# Side-chain swaps in a nanobody against NrdH-redoxin

Target, bacterial NrdH-redoxin: MDLKLYVGPTCPYCMMVKQFIQKSGRTDVQFLDIVEDEENLKTLVEVGGRQQVPCLFVDGKPMYESRDIIRWLEANPQK

Starting nanobody: QVQLQESGGGLVQAGGSLRLSCAASGYTVSDLPHGWYRQAPGKEREFVAAIFPDGETLYADSVKGRFTISRDNAKNTVYLQMNSLKPEDTAVYYCAALVPRPGWRFYWGQGTQVTVSS

Structure prediction before any mutation:
């Protein structure tokens, strides 16, 4: 399962998801910063459809909204 | 037009307390997420605390248990209560409102200096 979380450096909603992942101890989520790497922003807009963070890509499918992302991660623990 | 004005900074001894205020105008404070950020000399601006429209809060690990973010909707004001202050908390503190669309846009106040002496 391919998990990519697109984030911005100062976004409070991104911090919410990051802190959840840290506390859960999972190691299978790749973080992609859209400010530090313009290609990440480009991919987020092209594949996700809009410039909004946080966005979790689950096997290439975008999921927006920090609480939905957290609920999904809770229901889908690292195997 | 979103405008933010911080106040309440100053000089305090280690172990002391301060309350920062962030007066908002041009919008209703409960409609937007707000954050407090700080910047020490020679360092990047870092996240301190956030309060979301539904009232949920979030804290950086370095301040958890010592700082409390809150808001007063009647006064259209966001607060940061800072207890058990340490010299490492010395910084300019900024209030921000986050406008989610189009794109994420931060509106920043002018900043207020907090200095914690040992």

The site combined helical residues of the target (Pro12, Tyr13, Met15, Met16, Gln19, Gln22, Lys23 and Arg67) with loop residues (Thr10, Cys11, Gln51, Gln52, Val53, Pro54 and Glu65). Numbering runs sequentially along each chain, without an antibody scheme. All structures and binding changes described here were computed, and none was observed experimentally.

The starting binder covered the target's Pro12 and Tyr13 with residues from all three CDR loops, and reached Met15 and Met16 through CDR2 and the framework. Its Asp54 and Glu56 formed salt bridges with target Arg67. This design served as the first running best.

## Round 1: W104Q

W104Q, in the binder's CDR3, improved predicted binding. Trp104 had packed on target Tyr13 and Gln52 and hydrogen-bonded to the backbone of Val53. Gln104 kept that bond and the Gln52 contact, and packed on Val53 in place of Tyr13. Elsewhere, binder Arg101 gained a salt bridge with target Glu65, binder Phe106 reached Cys11, and binder Trp108 reached Thr10. The slimmer polar side chain may have let the loop settle better. This variant became the running best.

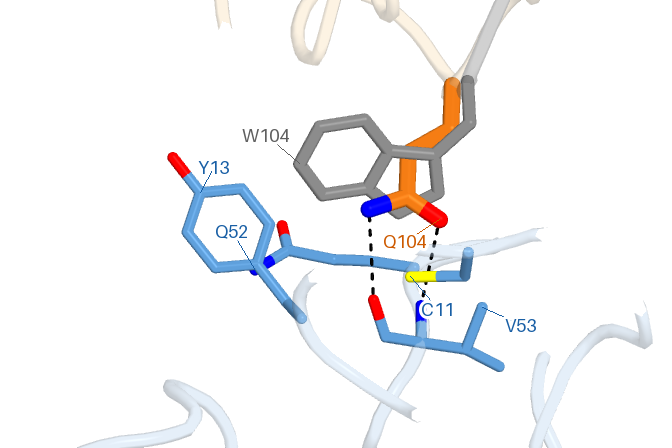
W104Q beside target Cys11, Tyr13, Gln52 and Val53, with the old side chain in gray, the new one in orange and the target's residues in blue. These views use one predicted model apiece and draw its polar contacts as dashes; the description keeps to bonds found in a majority of the models.

## Round 2: Y59T

Y59T, in CDR2, left predicted binding about the same. Both tyrosine and threonine hydrogen-bonded to target Gln19 through their backbone, a contact that need not depend on the side chain. The running best kept Tyr59.

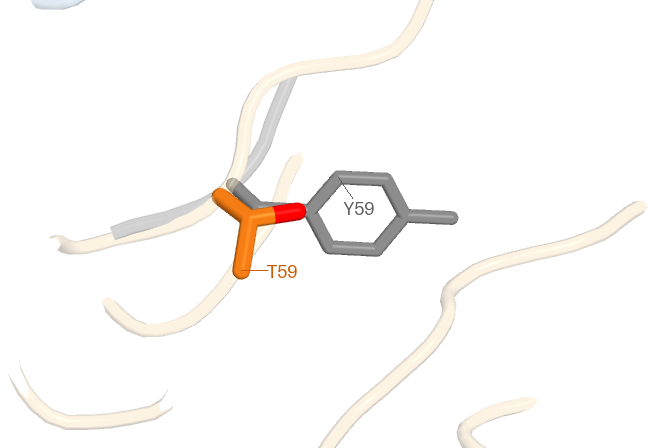
Y59T, with no target residue near enough to be drawn.

## Round 3: P33L

The calculation disfavored P33L, in CDR1. Pro33 had packed on target Tyr13, but the leucine variant could not be placed on the target with confidence, so its contacts were unknown. Proline's compact ring may have suited the space beside Tyr13, or its rigidity may have held the loop in shape. Pro33 stayed.

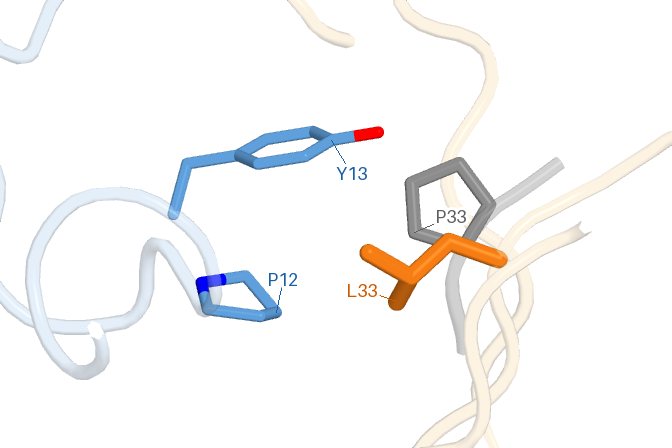
P33L next to target Pro12 and Tyr13.

## Round 4: G103N and F106H

Together, the CDR3 swaps G103N and F106H reduced predicted binding. Gly103 had only grazed target Gln51, while Phe106 had packed on Thr10, Cys11 and Pro12. No reliable arrangement of the complex emerged for the variant. Histidine may have been too polar for that patch, or losing glycine may have constrained the loop, but the effects could not be separated. Neither swap was kept.

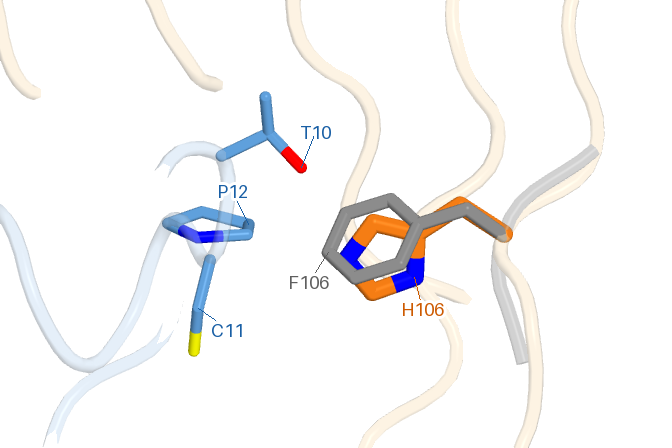
F106H near target Thr10, Cys11 and Pro12, with the variant laid onto the earlier design's pose.

## Round 5: F106M

With F106M alone, the design ranked far better. Met106 packed on target Thr10 and Pro12 as phenylalanine had, but no longer on Cys11, so the contacts did not account for the large gain. Possibly a flexible, nonpolar chain followed this surface more comfortably than a rigid ring. Met106 joined Gln104 in the running best.

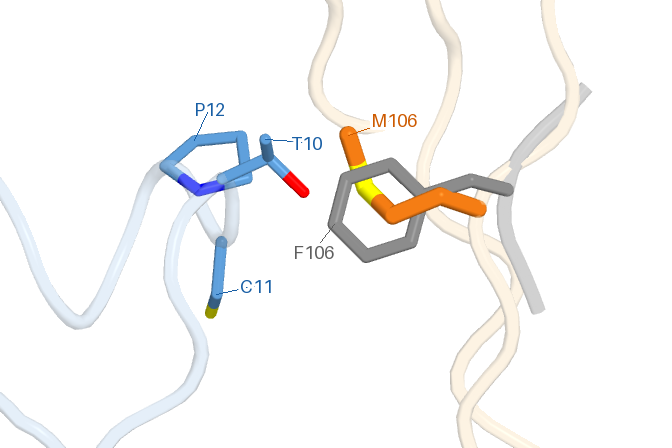
F106M against target Thr10, Cys11 and Pro12.

## Round 6: F52E

F52E, in CDR2, was predicted to impair binding severely. Phe52 had lain against target Pro12, Tyr13 and Met16, and without it the modelled placement of the binder became uncertain. A carboxylate is costly to remove from water and was probably a poor partner for this largely nonpolar patch, even with target Arg67 nearby. The swap was dropped.

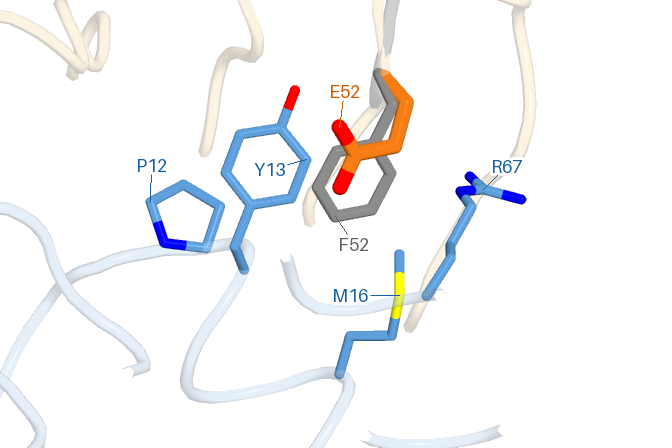
F52E among target Pro12, Tyr13, Met16 and Arg67, with the variant superimposed on the earlier design's pose.

## Round 7: Y59T

Y59T, now made on the design carrying Met106, left predicted binding essentially unchanged. The backbone hydrogen bond to target Gln19 persisted. Binder Pro33 picked up a contact with target Pro12, with no evident benefit, and the running best stayed as it was.

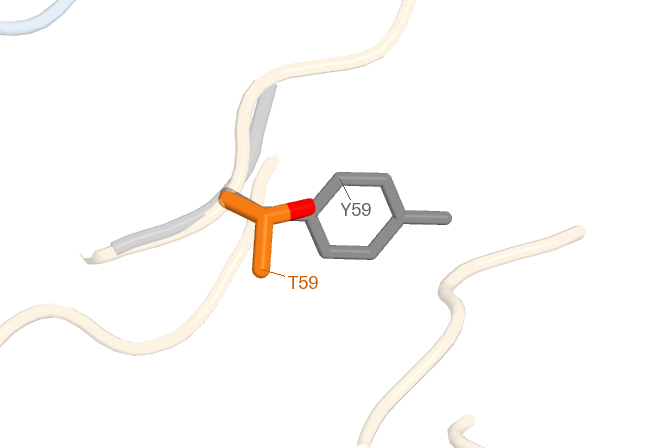
Y59T in the Met106 design, with no target residue within drawing range.

## Round 8: F52L

The F52L variant ranked worse. Leu52 still packed on target Tyr13 and Met16 but lost Pro12, and a new contact from binder Pro33 to Pro12 did not make up the difference. Read alongside the glutamate result, this suggested that nonpolar character helped here but that the broad aromatic ring covered the patch best. Phe52 was retained.

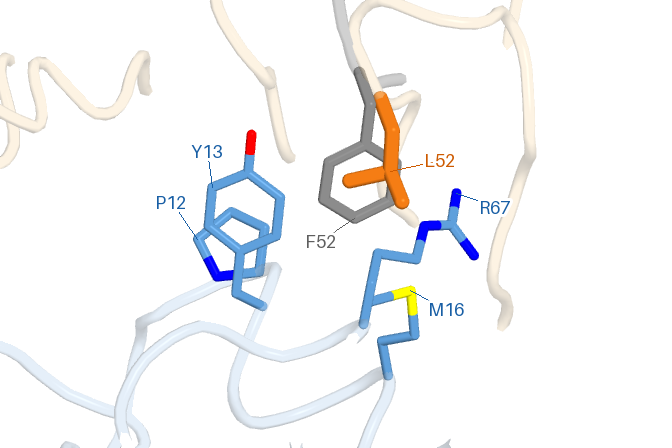
F52L with target Pro12, Tyr13, Met16 and Arg67.

## Round 9: E56D

Predicted binding was little affected by E56D, in CDR2. Aspartate is shorter than glutamate by a methylene group, yet it formed the same salt bridge with target Arg67. The long, mobile arginine could presumably meet either acid. The running best kept Glu56.

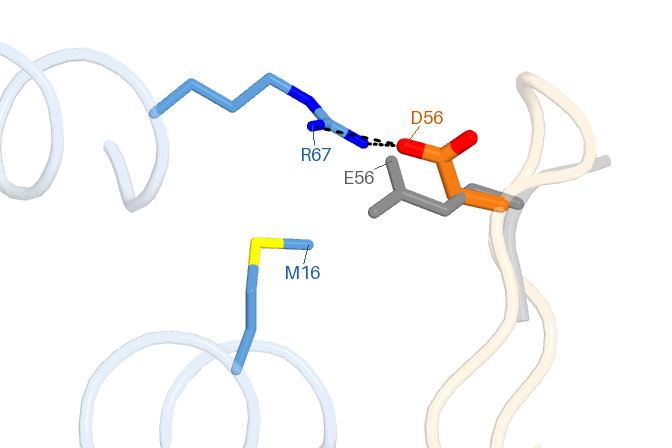
E56D near target Met16 and Arg67.

## Round 10: P100R and G103V

The calculation favored the CDR3 pair P100R and G103V. Neither Pro100 nor Gly103 had held a steady contact with the target in the running best. Arg100 packed on target Tyr13 and Gln52, hydrogen-bonded to the Val53 backbone and formed a salt bridge with Glu65, while Val103 only brushed Gln51.

Arginine suits such a mixed surface, since its long stem can pack while its charged tip meets an acid or a backbone carbonyl. The contacts pointed toward Arg100, but neither swap was tested alone, and both could have altered the loop's shape. Both were carried into the running best.

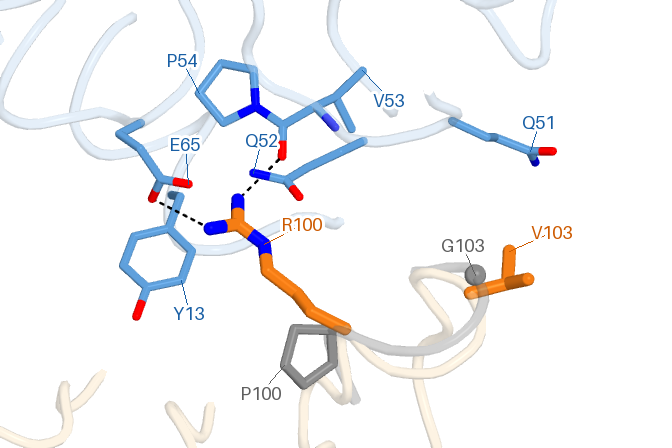
P100R and G103V with target Tyr13, Gln51, Gln52, Val53, Pro54 and Glu65.

## Round 11: L58V and R100I

Combining L58V in CDR2 with R100I in CDR3 reduced predicted binding. Leu58 had spanned target Met15, Met16 and Gln19, whereas the shorter valine reached only Met16. Ile100 made just glancing contact with Tyr13 and Gln52 and lacked arginine's bonds to Val53 and Glu65. Either loss could have explained the result, and both swaps were discarded.

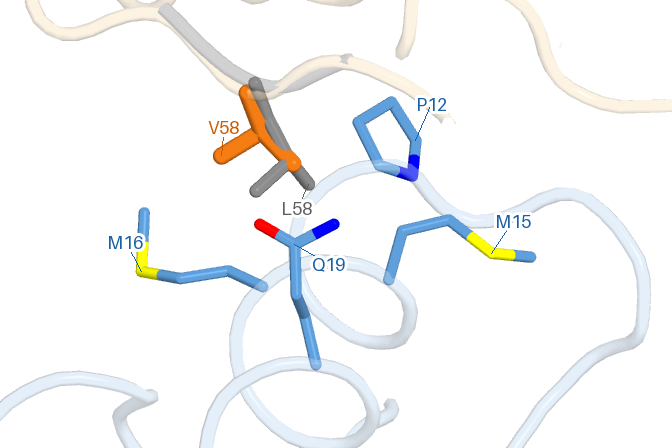
L58V facing target Pro12, Met15, Met16 and Gln19.

## Round 12: Q104W

Restoring tryptophan with Q104W made the design rank far worse. Trp104 packed on target Cys11, Gln52 and Val53 but lacked glutamine's hydrogen bond to the Val53 backbone. Binder Arg100 also lost its own bond to that backbone and its packing on Gln52. The bulky ring appeared to crowd its neighbor, so the added packing came at the expense of polar contacts. Gln104 remained.

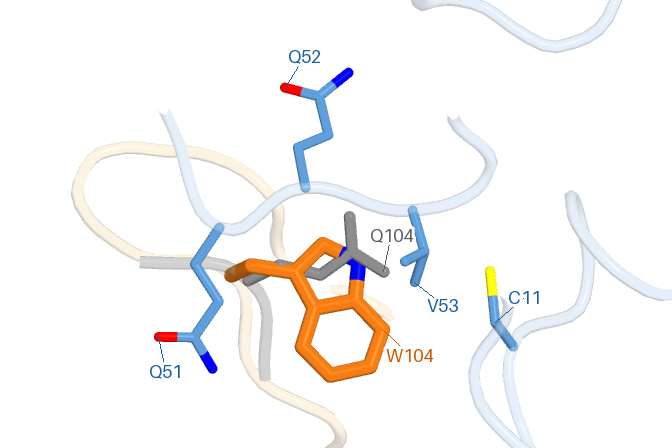
Q104W beside target Cys11, Gln51, Gln52 and Val53.

## Round 13: Q104N

Q104N was predicted to impair binding. Asparagine offered the same amide on a shorter chain, but it was only in marginal contact with target Gln51, Gln52 and Val53, and the backbone hydrogen bond was gone. Position 104 thus seemed to need glutamine's reach without tryptophan's bulk. The swap was not adopted.

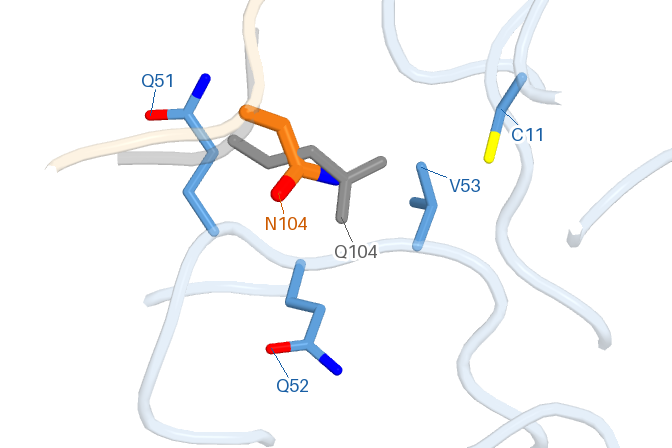
Q104N beside target Cys11, Gln51, Gln52 and Val53.

## Round 14: L58F

L58F ranked worse than the running best. Phenylalanine packed on target Met15, Met16 and Gln19 just as leucine had, so the contacts gave no clear reason. The larger, flat ring may have fitted less easily against the helix. Leu58 stayed.

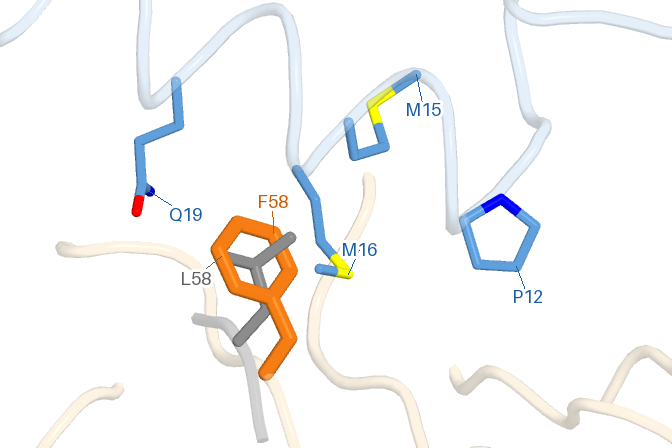
L58F facing target Pro12, Met15, Met16 and Gln19.

## Round 15: Y59L

With Y59L, predicted binding held roughly level. Leucine preserved the backbone hydrogen bond to target Gln19, as threonine had, which again suggested that the tyrosine ring contributed little to the interface. The running best was not replaced.

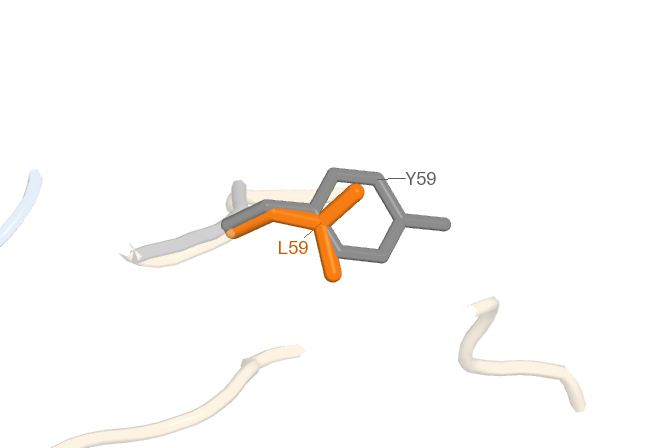
Y59L, with no target residue close enough to appear.

## Round 16: R101E

The CDR3 charge reversal R101E made no appreciable difference to predicted binding. Although Arg101 had bridged to target Glu65 after round 1, it had no steady target contact in the running best, where Arg100 paired with that acid. Glu101 had none either, which probably explained the tolerance. Arg101 was kept.

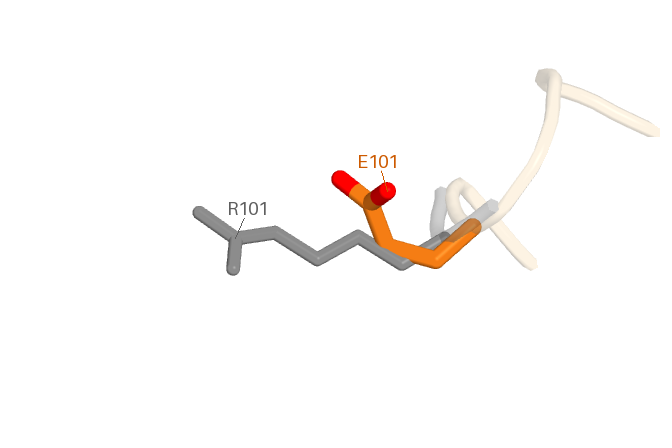
R101E, with no target residue near enough to be shown.

## Round 17: Y59H

The Y59H variant ranked about the same as the running best. His59 maintained the backbone hydrogen bond to target Gln19. Binder Asp61 gained a hydrogen bond to target Gln22, but this brought no clear predicted advantage, and the swap was not carried forward.

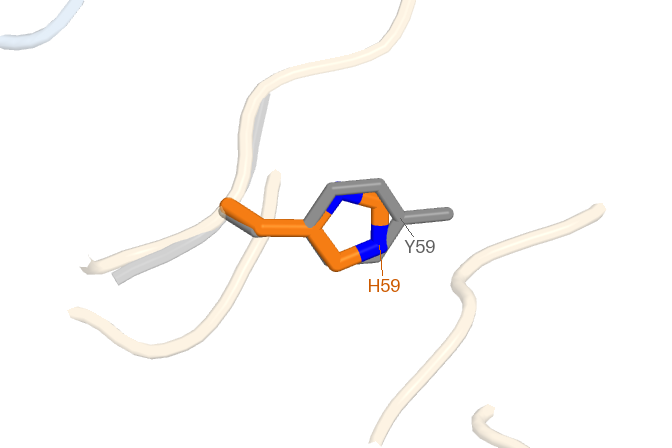
Y59H, with no target residue close enough to be drawn.

## The overall best design

The best design was the one reached in round 10, carrying P100R, G103V, Q104 from W104Q, and F106M, all in CDR3. It ranked far better than the start, and its interface was predicted with confidence.

Final nanobody: QVQLQESGGGLVQAGGSLRLSCAASGYTVSDLPHGWYRQAPGKEREFVAAIFPDGETLYADSVKGRFTISRDNAKNTVYLQMNSLKPEDTAVYYCAALVRRPVQRMYWGQGTQVTVSS

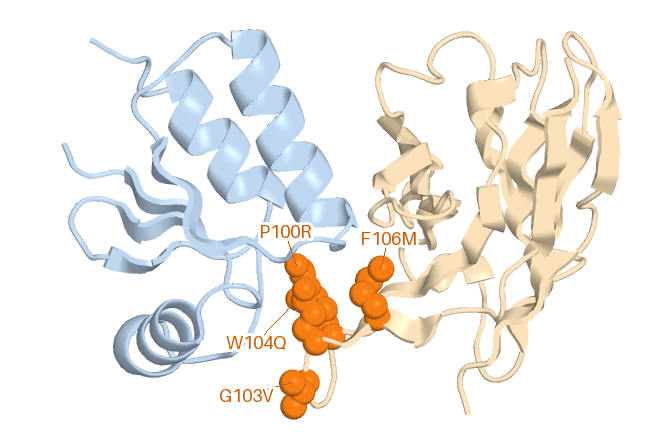
The whole final complex, with the target in pale blue, the binder in pale orange and the side chains that differ from the start as orange spheres.

## What this target wants from a binder

The predictions favored close nonpolar packing around target Pro12, Tyr13, Met15 and Met16. The binder supplied it with an aromatic ring at Phe52, compact Pro33 and medium-sized Leu58, supported by Phe47 and Leu98, which were never varied. At target Thr10 and Pro12, flexible Met106 was strongly preferred to phenylalanine. Binder Tyr37 and Trp108, also untested, lay against Thr10, with Tyr37 bonding to its backbone.

Along target Gln52, Val53 and Glu65, the calculation favored long, slender polar side chains. Binder Gln104 and Arg100 both reached the Val53 backbone, and Arg100 also paired with Glu65, although its benefit was seen only together with Val103. Target Arg67 was met by binder Asp54 and Glu56, and either acid served at position 56. Position 59, which bonded through its backbone, and position 101, which had no steady contact, tolerated every swap tried. Binder Lys64 remained near the like-charged target Lys23, with untested consequences.

The predictions argued against a negative charge or a smaller aliphatic side chain at binder position 52, leucine at 33, phenylalanine at 58, and either a bulky ring or a shortened amide at 104. Overall, they favored side chains sized to their patch and leaving room for neighboring hydrogen bonds, since extra contacts alone did not reliably improve the ranking.